# Reading a minibinder's interface with Cse2

The binder covers a short helix and its flanking loops on the CRISPR-associated protein Cse2 from Pasteurellaceae. This surface combines exposed tyrosine, tryptophan and leucine side chains with charged groups and backbone atoms available for hydrogen bonding.

Target sequence: MQNADSTKVKTDGFIQYIIQNCAKDKGFAALVKRADNPNTEYYSWEILARFIDLTDDYKRLPYAYIAAAIADGKIQQNGTQSIGRILAKCYDGTNGAGNQEEQAKLRLRRLLACQNSVEASNVLRGLLSLIRAKNLADQLDYAELLKNLIYFNDSVKARWATAFYRSEVGNE

Starting binder, a helical protein of 83 residues: HSPAEARRIIAEFERLKKQADEAAKVFFAARKRYDESEEGDDENAEEDEKADEKAYRDWVRALNRAYQGPVYEQYLEVQAELQ

Predicted starting complex, target first:
Amino acid sequence: MQNADSTKVKTDGFIQYIIQNCAKDKGFAALVKRADNPNTEYYSWEILARFIDLTDDYKRLPYAYIAAAIADGKIQQNGTQSIGRILAKCYDGTNGAGNQEEQAKLRLRRLLACQNSVEASNVLRGLLSLIRAKNLADQLDYAELLKNLIYFNDSVKARWATAFYRSEVGNE
Amino acid sequence: HSPAEARRIIAEFERLKKQADEAAKVFFAARKRYDESEEGDDENAEEDEKADEKAYRDWVRALNRAYQGPVYEQYLEVQAELQ
């Protein structure tokens, strides 16, 4: 039986493996970039199979979508910020544009409304795209995000919501 | 691991990997046939879809045998010892 400590070691190792190999190997990165599209995911299967059972959608989709985001963002190292904190930052630099703040808030709410990791992973693609568009992708803690998607529960959601609504000034 | 034990572990992993590589070839061929049958409205499209689905499952199963079993863990240990 797998426990939380075993999963943490596995997810941390996966994130480092993806970051290092995407940086070293353009072909590897090209395969991994295909992992967030159902029509092309199978190009990444040999890479994913090293870490997860491909028949377990509740693990496969989080691994696939996060790996694709790392490859797309050309991430050089795992960041330190939760996705809730990063989404809050997405609107701090919007010059007070209410439409962008409302967009970030709606996207977070969709994520918090998910009942399982498959639903959360599908919503996550749009969130990761927003984070990249705001030039915040390098700050994200991908390892923590992957672990939280694997053990997706109300405690995870509460932590993300708390981080989203926490004052930036108080965090410094 | 002894040299003889290491050679056995490497050989067994390579056998499983080869089976996964062969299953991948079958899948890509089946996907191409199915895509061509769908594009051409071929009466064989249903049969090609079934072959694609079987090849899909066979490839997934072969990958899991190669990478999700104890042989792959042993293979990684042997490779680390060679470093």
């Amino acid at each position: 039986m797998q426990n939380a400590d075993s999963t943490k070691v596995k997810t941390d190792g996966f994130i480092q493996y993806i970051i290092q190999n995407c940086a070293k190997d353009k072909g590897f990165a090209a395969l991994v970039k295909r992992a967030d599209n159902p029509n092309t995911e199978y190009y990444s299967w040999e890479i994913l199979a090293r870490f997860i059972d491909l028949t377990d959608d509740y693990k496969r989709l989080p691994y696939a979508y996060i790996a694709a985001a790392i490859a797309d963002g050309k991430i050089q190292q795992n960041g330190t910020q939760s996705i809730g904190r990063i989404l809050a930052k997405c609107y701090d630099g919007t010059n007070g544009a209410g439409n962008q703040e409302e967009q970030a808030k709606l996207r977070l709410r969709r994520l918090l409304a998910c009942q399982n990791s498959v639903e959360a992973s599908n919503v996550l693609r749009g969130l990761l795209s927003l984070i990249r568009a705001k030039n915040l992708a390098d700050q994200l803690d991908y390892a923590e995000l992957l672990k939280n998607l694997i053990y997706f529960n109300d405690s995870v959601k509460a932590r993300w919501a708390t981080a989203f609504y926490r004052s930036e000034v108080g965090n410094e | 691991h002894s040299p003889a034990e290491a050679r056995r572990i490497i050989a067994e992993f390579e056998r499983l990997k080869k089976q996964a590589d062969e299953a991948a070839k079958v899948f890509f061929a089946a996907r191409k046939r199915y895509d061509e049958s769908e594009e051409g409205d071929d009466e064989n499209a249903e049969e090609d879809e079934k072959a694609d689905e079987k090849a899909y499952r066979d490839w997934v199963r072969a990958l899991n045998r190669a990478y999700q079993g104890p042989v792959y863990e042993q293979y990684l240990e042997v490779q680390a010892e060679l470093q």

Every structure and binding outcome here comes from computation, not experiment. Each mutant is built from and compared with the baseline, the best design so far.

## 1. V60->K and L63->M

On the binder's second helix, V60 and L63 both rest against target W45 and L54, and L63 also reaches target E46.

The mutant is predicted to bind far more weakly and has no reliable pose. Placing lysine's charge against a hydrophobic patch is a likely cost, although methionine may contribute.

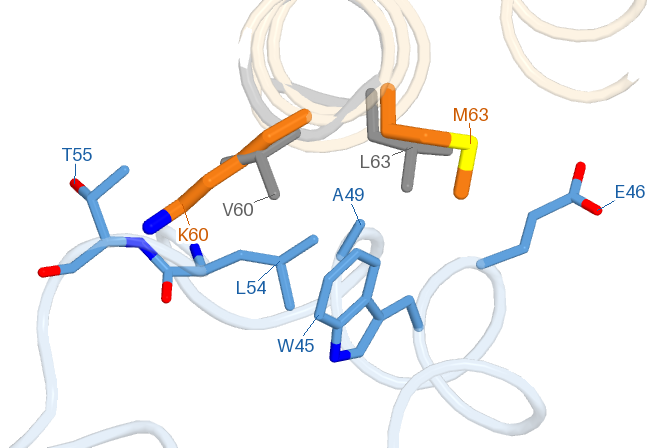
V60->K and L63->M, overlaid on the baseline pose near target W45, E46 and L54, with old side chains gray, new ones orange and target residues blue. The close-ups each come from a single predicted structure, whose polar contacts are dashed; the text follows the consensus of the predictions, so the two can differ.

## 2. F27->W and Y67->E

Binder F27, on the first helix, contacts target Y42. Y67, on the second, hydrogen-bonds to target E46 and lies against E46, A49 and R50.

This pair is expected to reduce affinity sharply, and the binder's placement becomes uncertain. Glutamate probably loses the ring's packing and repels target E46; the bulkier tryptophan could also interfere.

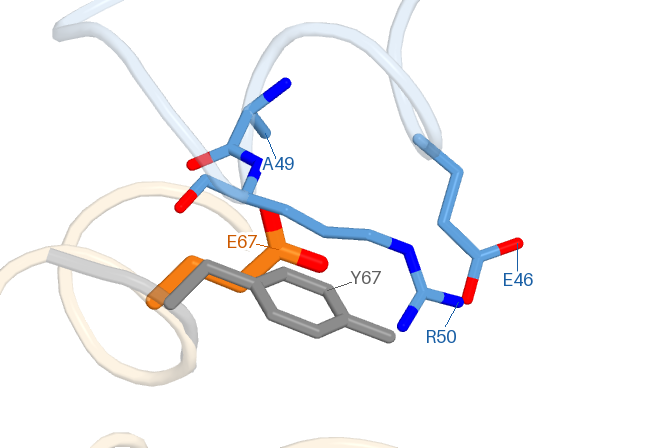
Y67->E, overlaid on the baseline pose beside target E46, A49 and R50.

## 3. V60->F and Q68->F

Binder V60 sits on target W45 and L54. Farther along the helix, Q68 hydrogen-bonds to the backbone of target A49 and touches I52 and D53.

By the score, the mutant is far inferior. No convincing complex emerges, perhaps because phenylalanine crowds position 60 and cannot make the hydrogen bond at 68.

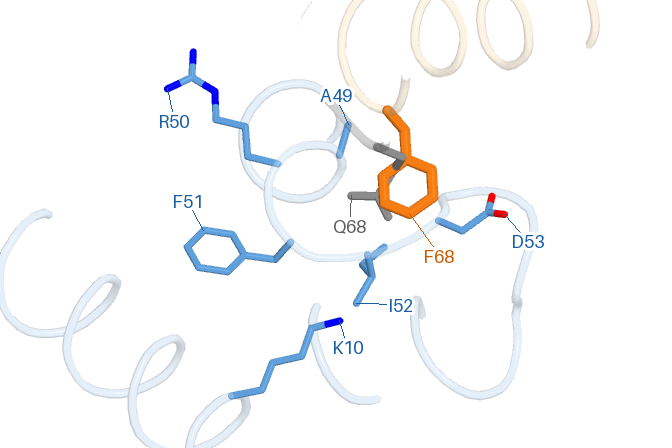
Q68->F near target A49, I52 and D53.

## 4. Q68->N and Y72->W

Binder Q68 reaches the backbone of target A49, while Y72, on the third helix, only grazes target R50.

Predicted binding weakens greatly, leaving no trustworthy pose. Asparagine keeps the amide but is one carbon shorter and may fall short of the backbone. Tryptophan's share of the loss is unknown.

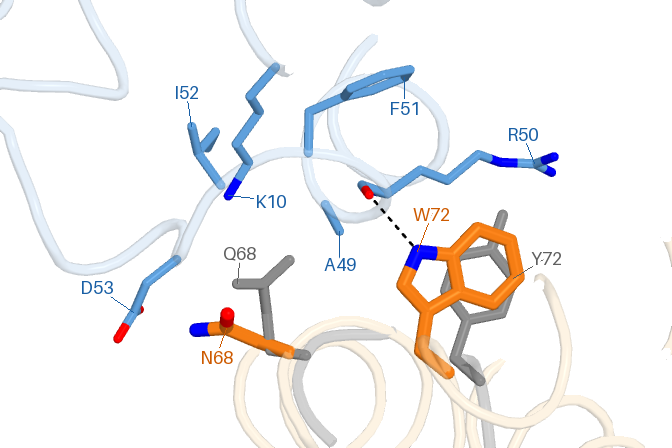
Q68->N and Y72->W near target A49, R50 and I52.

## 5. L63->K, N64->A and Q68->R

Binder L63 covers target W45, E46 and L54. N64 hydrogen-bonds to target D53 and the L54 backbone, and Q68 to the A49 backbone.

The trio is expected to reduce affinity severely, and no pose is dependable. It plausibly does double damage, putting charge on the hydrophobic patch and removing both amides that hold the neighboring target backbone.

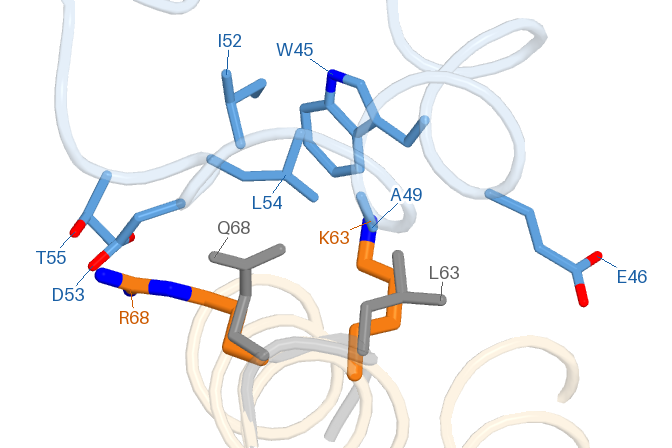
L63->K and Q68->R, overlaid on the baseline pose near target W45, A49, D53 and L54.

## 6. F28->I, V60->K and L63->I

On the first helix, binder F28 meets target Y42 and Y43. V60 and L63 share target W45 and L54.

Much weaker binding is predicted, and the binder shifts. I28 now touches target N39, K60 touches T55, and I63 touches W45, L54 and T55. Binder F13, D21 and A24 find new contacts, but K17 loses its salt bridge with target E46 and F27 leaves target Y42. The altered side chains apparently fit the original arrangement poorly.

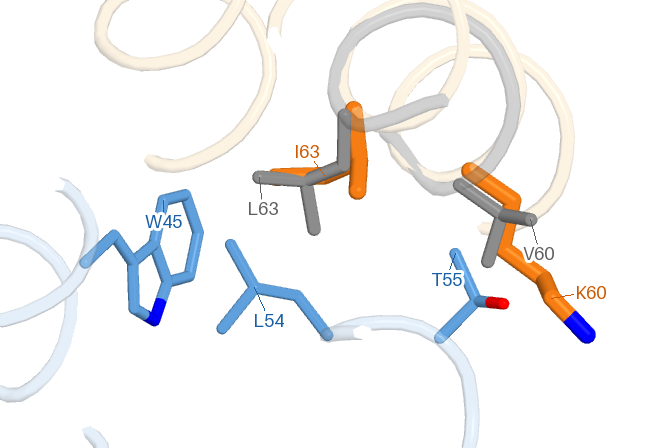
V60->K and L63->I near target W45, L54 and T55, with the old binder overlaid on the new pose.

## 7. E46->D and E49->R

These two glutamates on the binder's second helix make no lasting contact with the target.

The pair is predicted to strengthen binding, and the mutant becomes the baseline. Neither new residue holds a target contact, so contacts do not explain the gain. Reduced negative charge or an effect on the helix is possible.

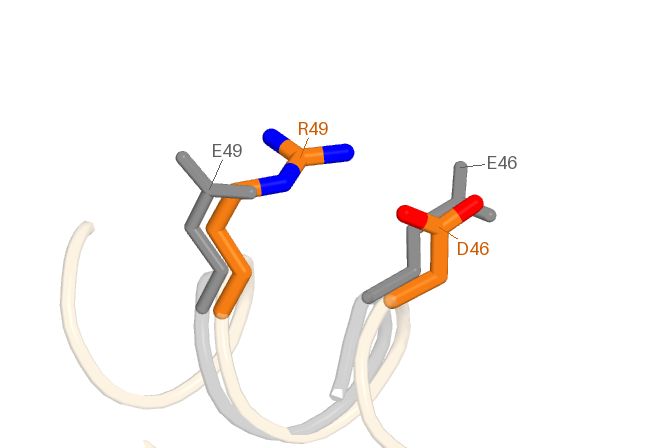
Binder E46->D and E49->R, with no target residue near enough to show.

## 8. W59->F and Q68->M

Binder W59, on the second helix, leans on target Y42 and W45. Q68 supplies the hydrogen bond to the target A49 backbone.

The mutant is far inferior by the score, with no credible pose. Methionine approximates glutamine's size but lacks its amide, suggesting that shape alone is insufficient at 68. Phenylalanine at 59 may also matter.

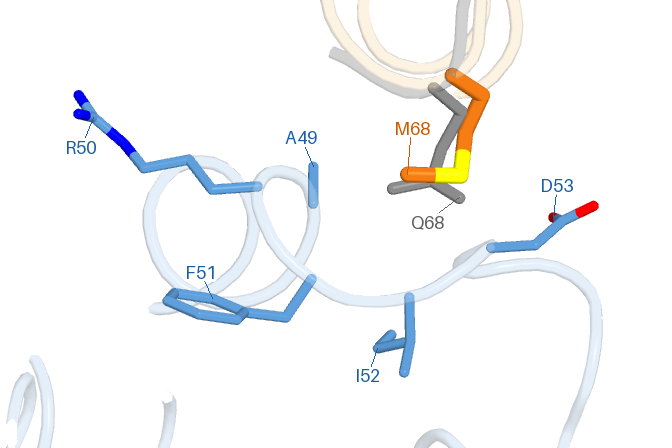
Q68->M beside target A49, I52 and D53.

## 9. W59->Y, R65->N and Q79->M

Binder W59 contacts target Y42 and W45. R65, on the second helix, and Q79, on the third, have no steady target partners.

This mutant is predicted to bind more tightly, and all three mutations carry forward. Y59 keeps only target W45, while binder F27 gains W45 and binder R31 gains target Y42. N65 and M79 still lack steady contacts. A smaller ring may let the first helix settle closer, but phenylalanine is smaller too, so tyrosine's hydroxyl or the accompanying mutations could explain the contrast with mutant 8.

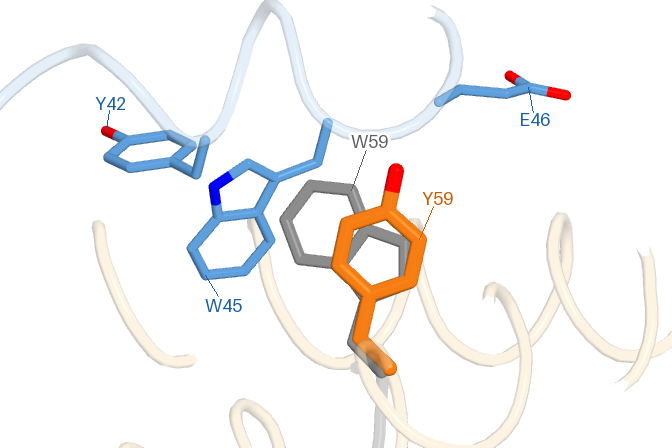
W59->Y near target Y42, W45 and E46.

## 10. F27->Y, Y56->F and E77->Q

Binder F27 now touches target Y42 and W45, and Y56, on the second helix, touches W45. E77, on the third, has no regular target contact.

Expected affinity drops steeply. Both new rings keep the same partners and Q77 gains none, leaving the loss unexplained by contacts. An added hydroxyl at 27 might be awkward to bury.

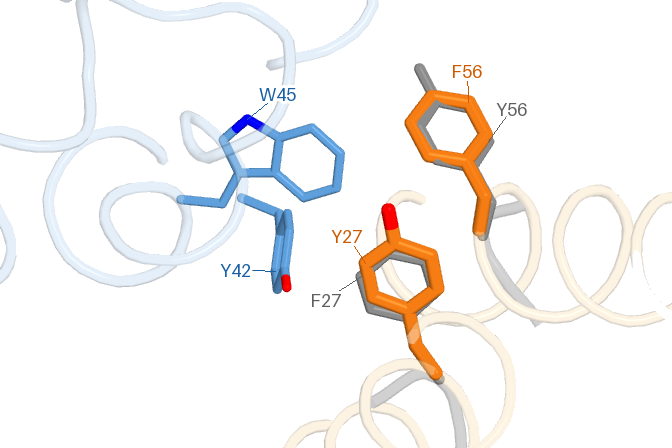
F27->Y and Y56->F beside target Y42 and W45.

## 11. F28->V and L63->Y

In this baseline, binder F28 rests on target Y42, and L63 on target W45, E46 and L54.

The mutations are predicted to weaken binding drastically, and the pose is unresolved. Valine may be too short to replace the ring at 28, and tyrosine too large for leucine's space.

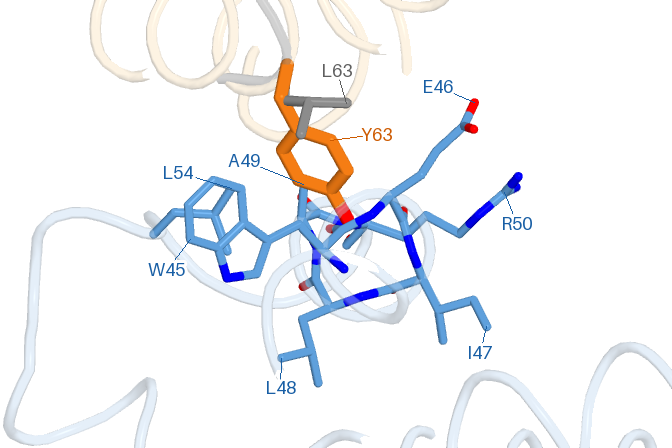
L63->Y, overlaid on the baseline pose near target W45, E46, A49 and L54.

## 12. L63->Y and N64->H

Binder L63 occupies the patch around target W45 and L54, while N64 hydrogen-bonds to target D53 and the L54 backbone.

The score marks this mutant as greatly inferior, and its placement is unreliable. Two heavy losses with Y63 suggest crowding, though histidine may also disrupt asparagine's hydrogen bonds.

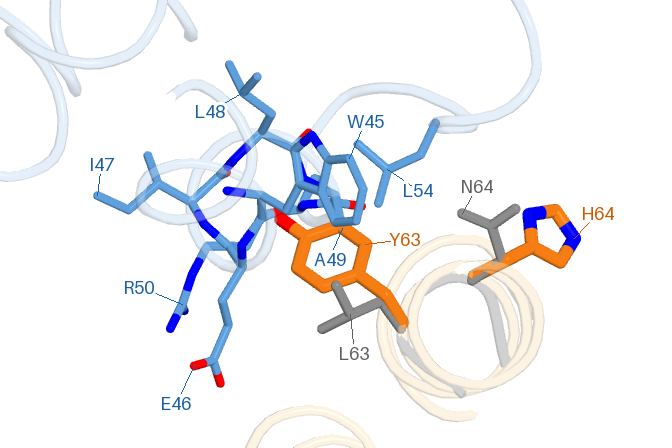
L63->Y and N64->H, overlaid on the baseline pose near target W45, A49 and L54.

## 13. D52->S and Y56->A

On the second helix, binder D52 has no persistent target contact, while Y56 lies against target W45.

Together they are expected to enhance affinity, giving a new baseline. A56 still touches target W45, and S52 has no steady partner. Binder R31 gains a hydrogen bond to the target N39 backbone, and binder V60 picks up target L54 again. Removing the ring may allow a closer fit, although losing aspartate's charge could also help.

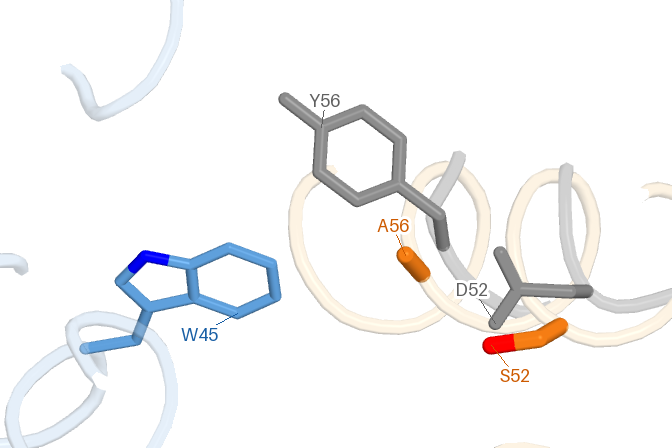
D52->S and Y56->A, with target W45.

## 14. R31->K and E47->D

Binder R31, on the first helix, hydrogen-bonds to the target N39 backbone and touches target Y42. E47, on the second, has no stable target contact.

Predicted binding is essentially unchanged, so the baseline stays. K31 keeps target Y42 but loses the hydrogen bond, and D47 gains no partner. Binder Q68 adds a bond to the target I52 backbone. The N39 bond thus seems dispensable, or its loss is offset.

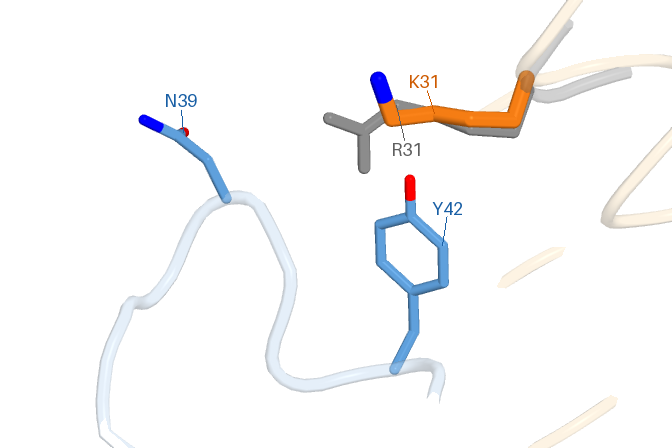
R31->K beside target N39 and Y42.

## 15. D35->E, N64->Y and Q68->A

Binder D35, on the first helix, just brushes target Y42. N64 hydrogen-bonds to target D53 and the L54 backbone, and Q68 to the target A49 and D53 backbones.

The mutant is predicted to bind more weakly and is not kept. E35 gains a hydrogen bond to target Y42, and binder L63 reaches target A49. However, Y64 merely rests on target D53, A68 has no steady contact, and binder R31 loses its bond to target N39. The lost hydrogen bonds probably outweigh the gains.

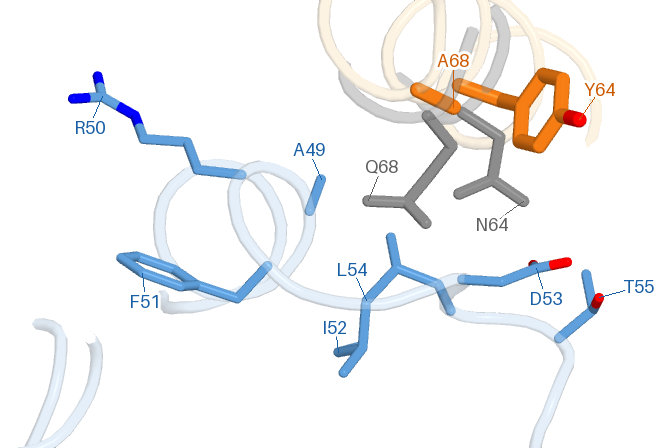
N64->Y and Q68->A near target A49, D53 and L54.

## The resulting design

Mutant 13 is the best overall, far superior to the start by the score and with a confidently modelled interface. It carries E46->D, E49->R, D52->S, Y56->A, W59->Y, R65->N and Q79->M.

Final sequence: HSPAEARRIIAEFERLKKQADEAAKVFFAARKRYDESEEGDDENADEDRKASEKAARDYVRALNNAYQGPVYEQYLEVMAELQ

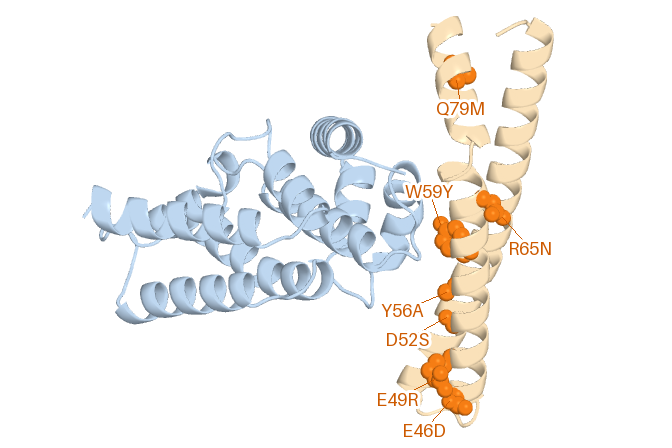
The final complex, with the target pale blue, the binder pale orange and side chains that differ from the start as orange spheres.

## What this target wants

The predictions favor hydrophobic cover for target Y42, Y43, W45 and L54: phenylalanines at binder 27 and 28, and compact valine and leucine at 60 and 63. Beside target W45, the best design uses alanine at binder 56 and tyrosine at 59, so more bulk need not help.

They also favor well-placed polar groups. Binder N64 and Q68 offer amides to target D53 and the nearby backbone, while binder Y67 and K17 engage target E46. At binder 31, either arginine or lysine appears to suit target Y42.

The predictions argue against charge or large rings at binder 60 and 63, an acid at 67, and replacing the amides at 64 and 68. Because every mutant combines mutations, these preferences remain inferences about individual positions.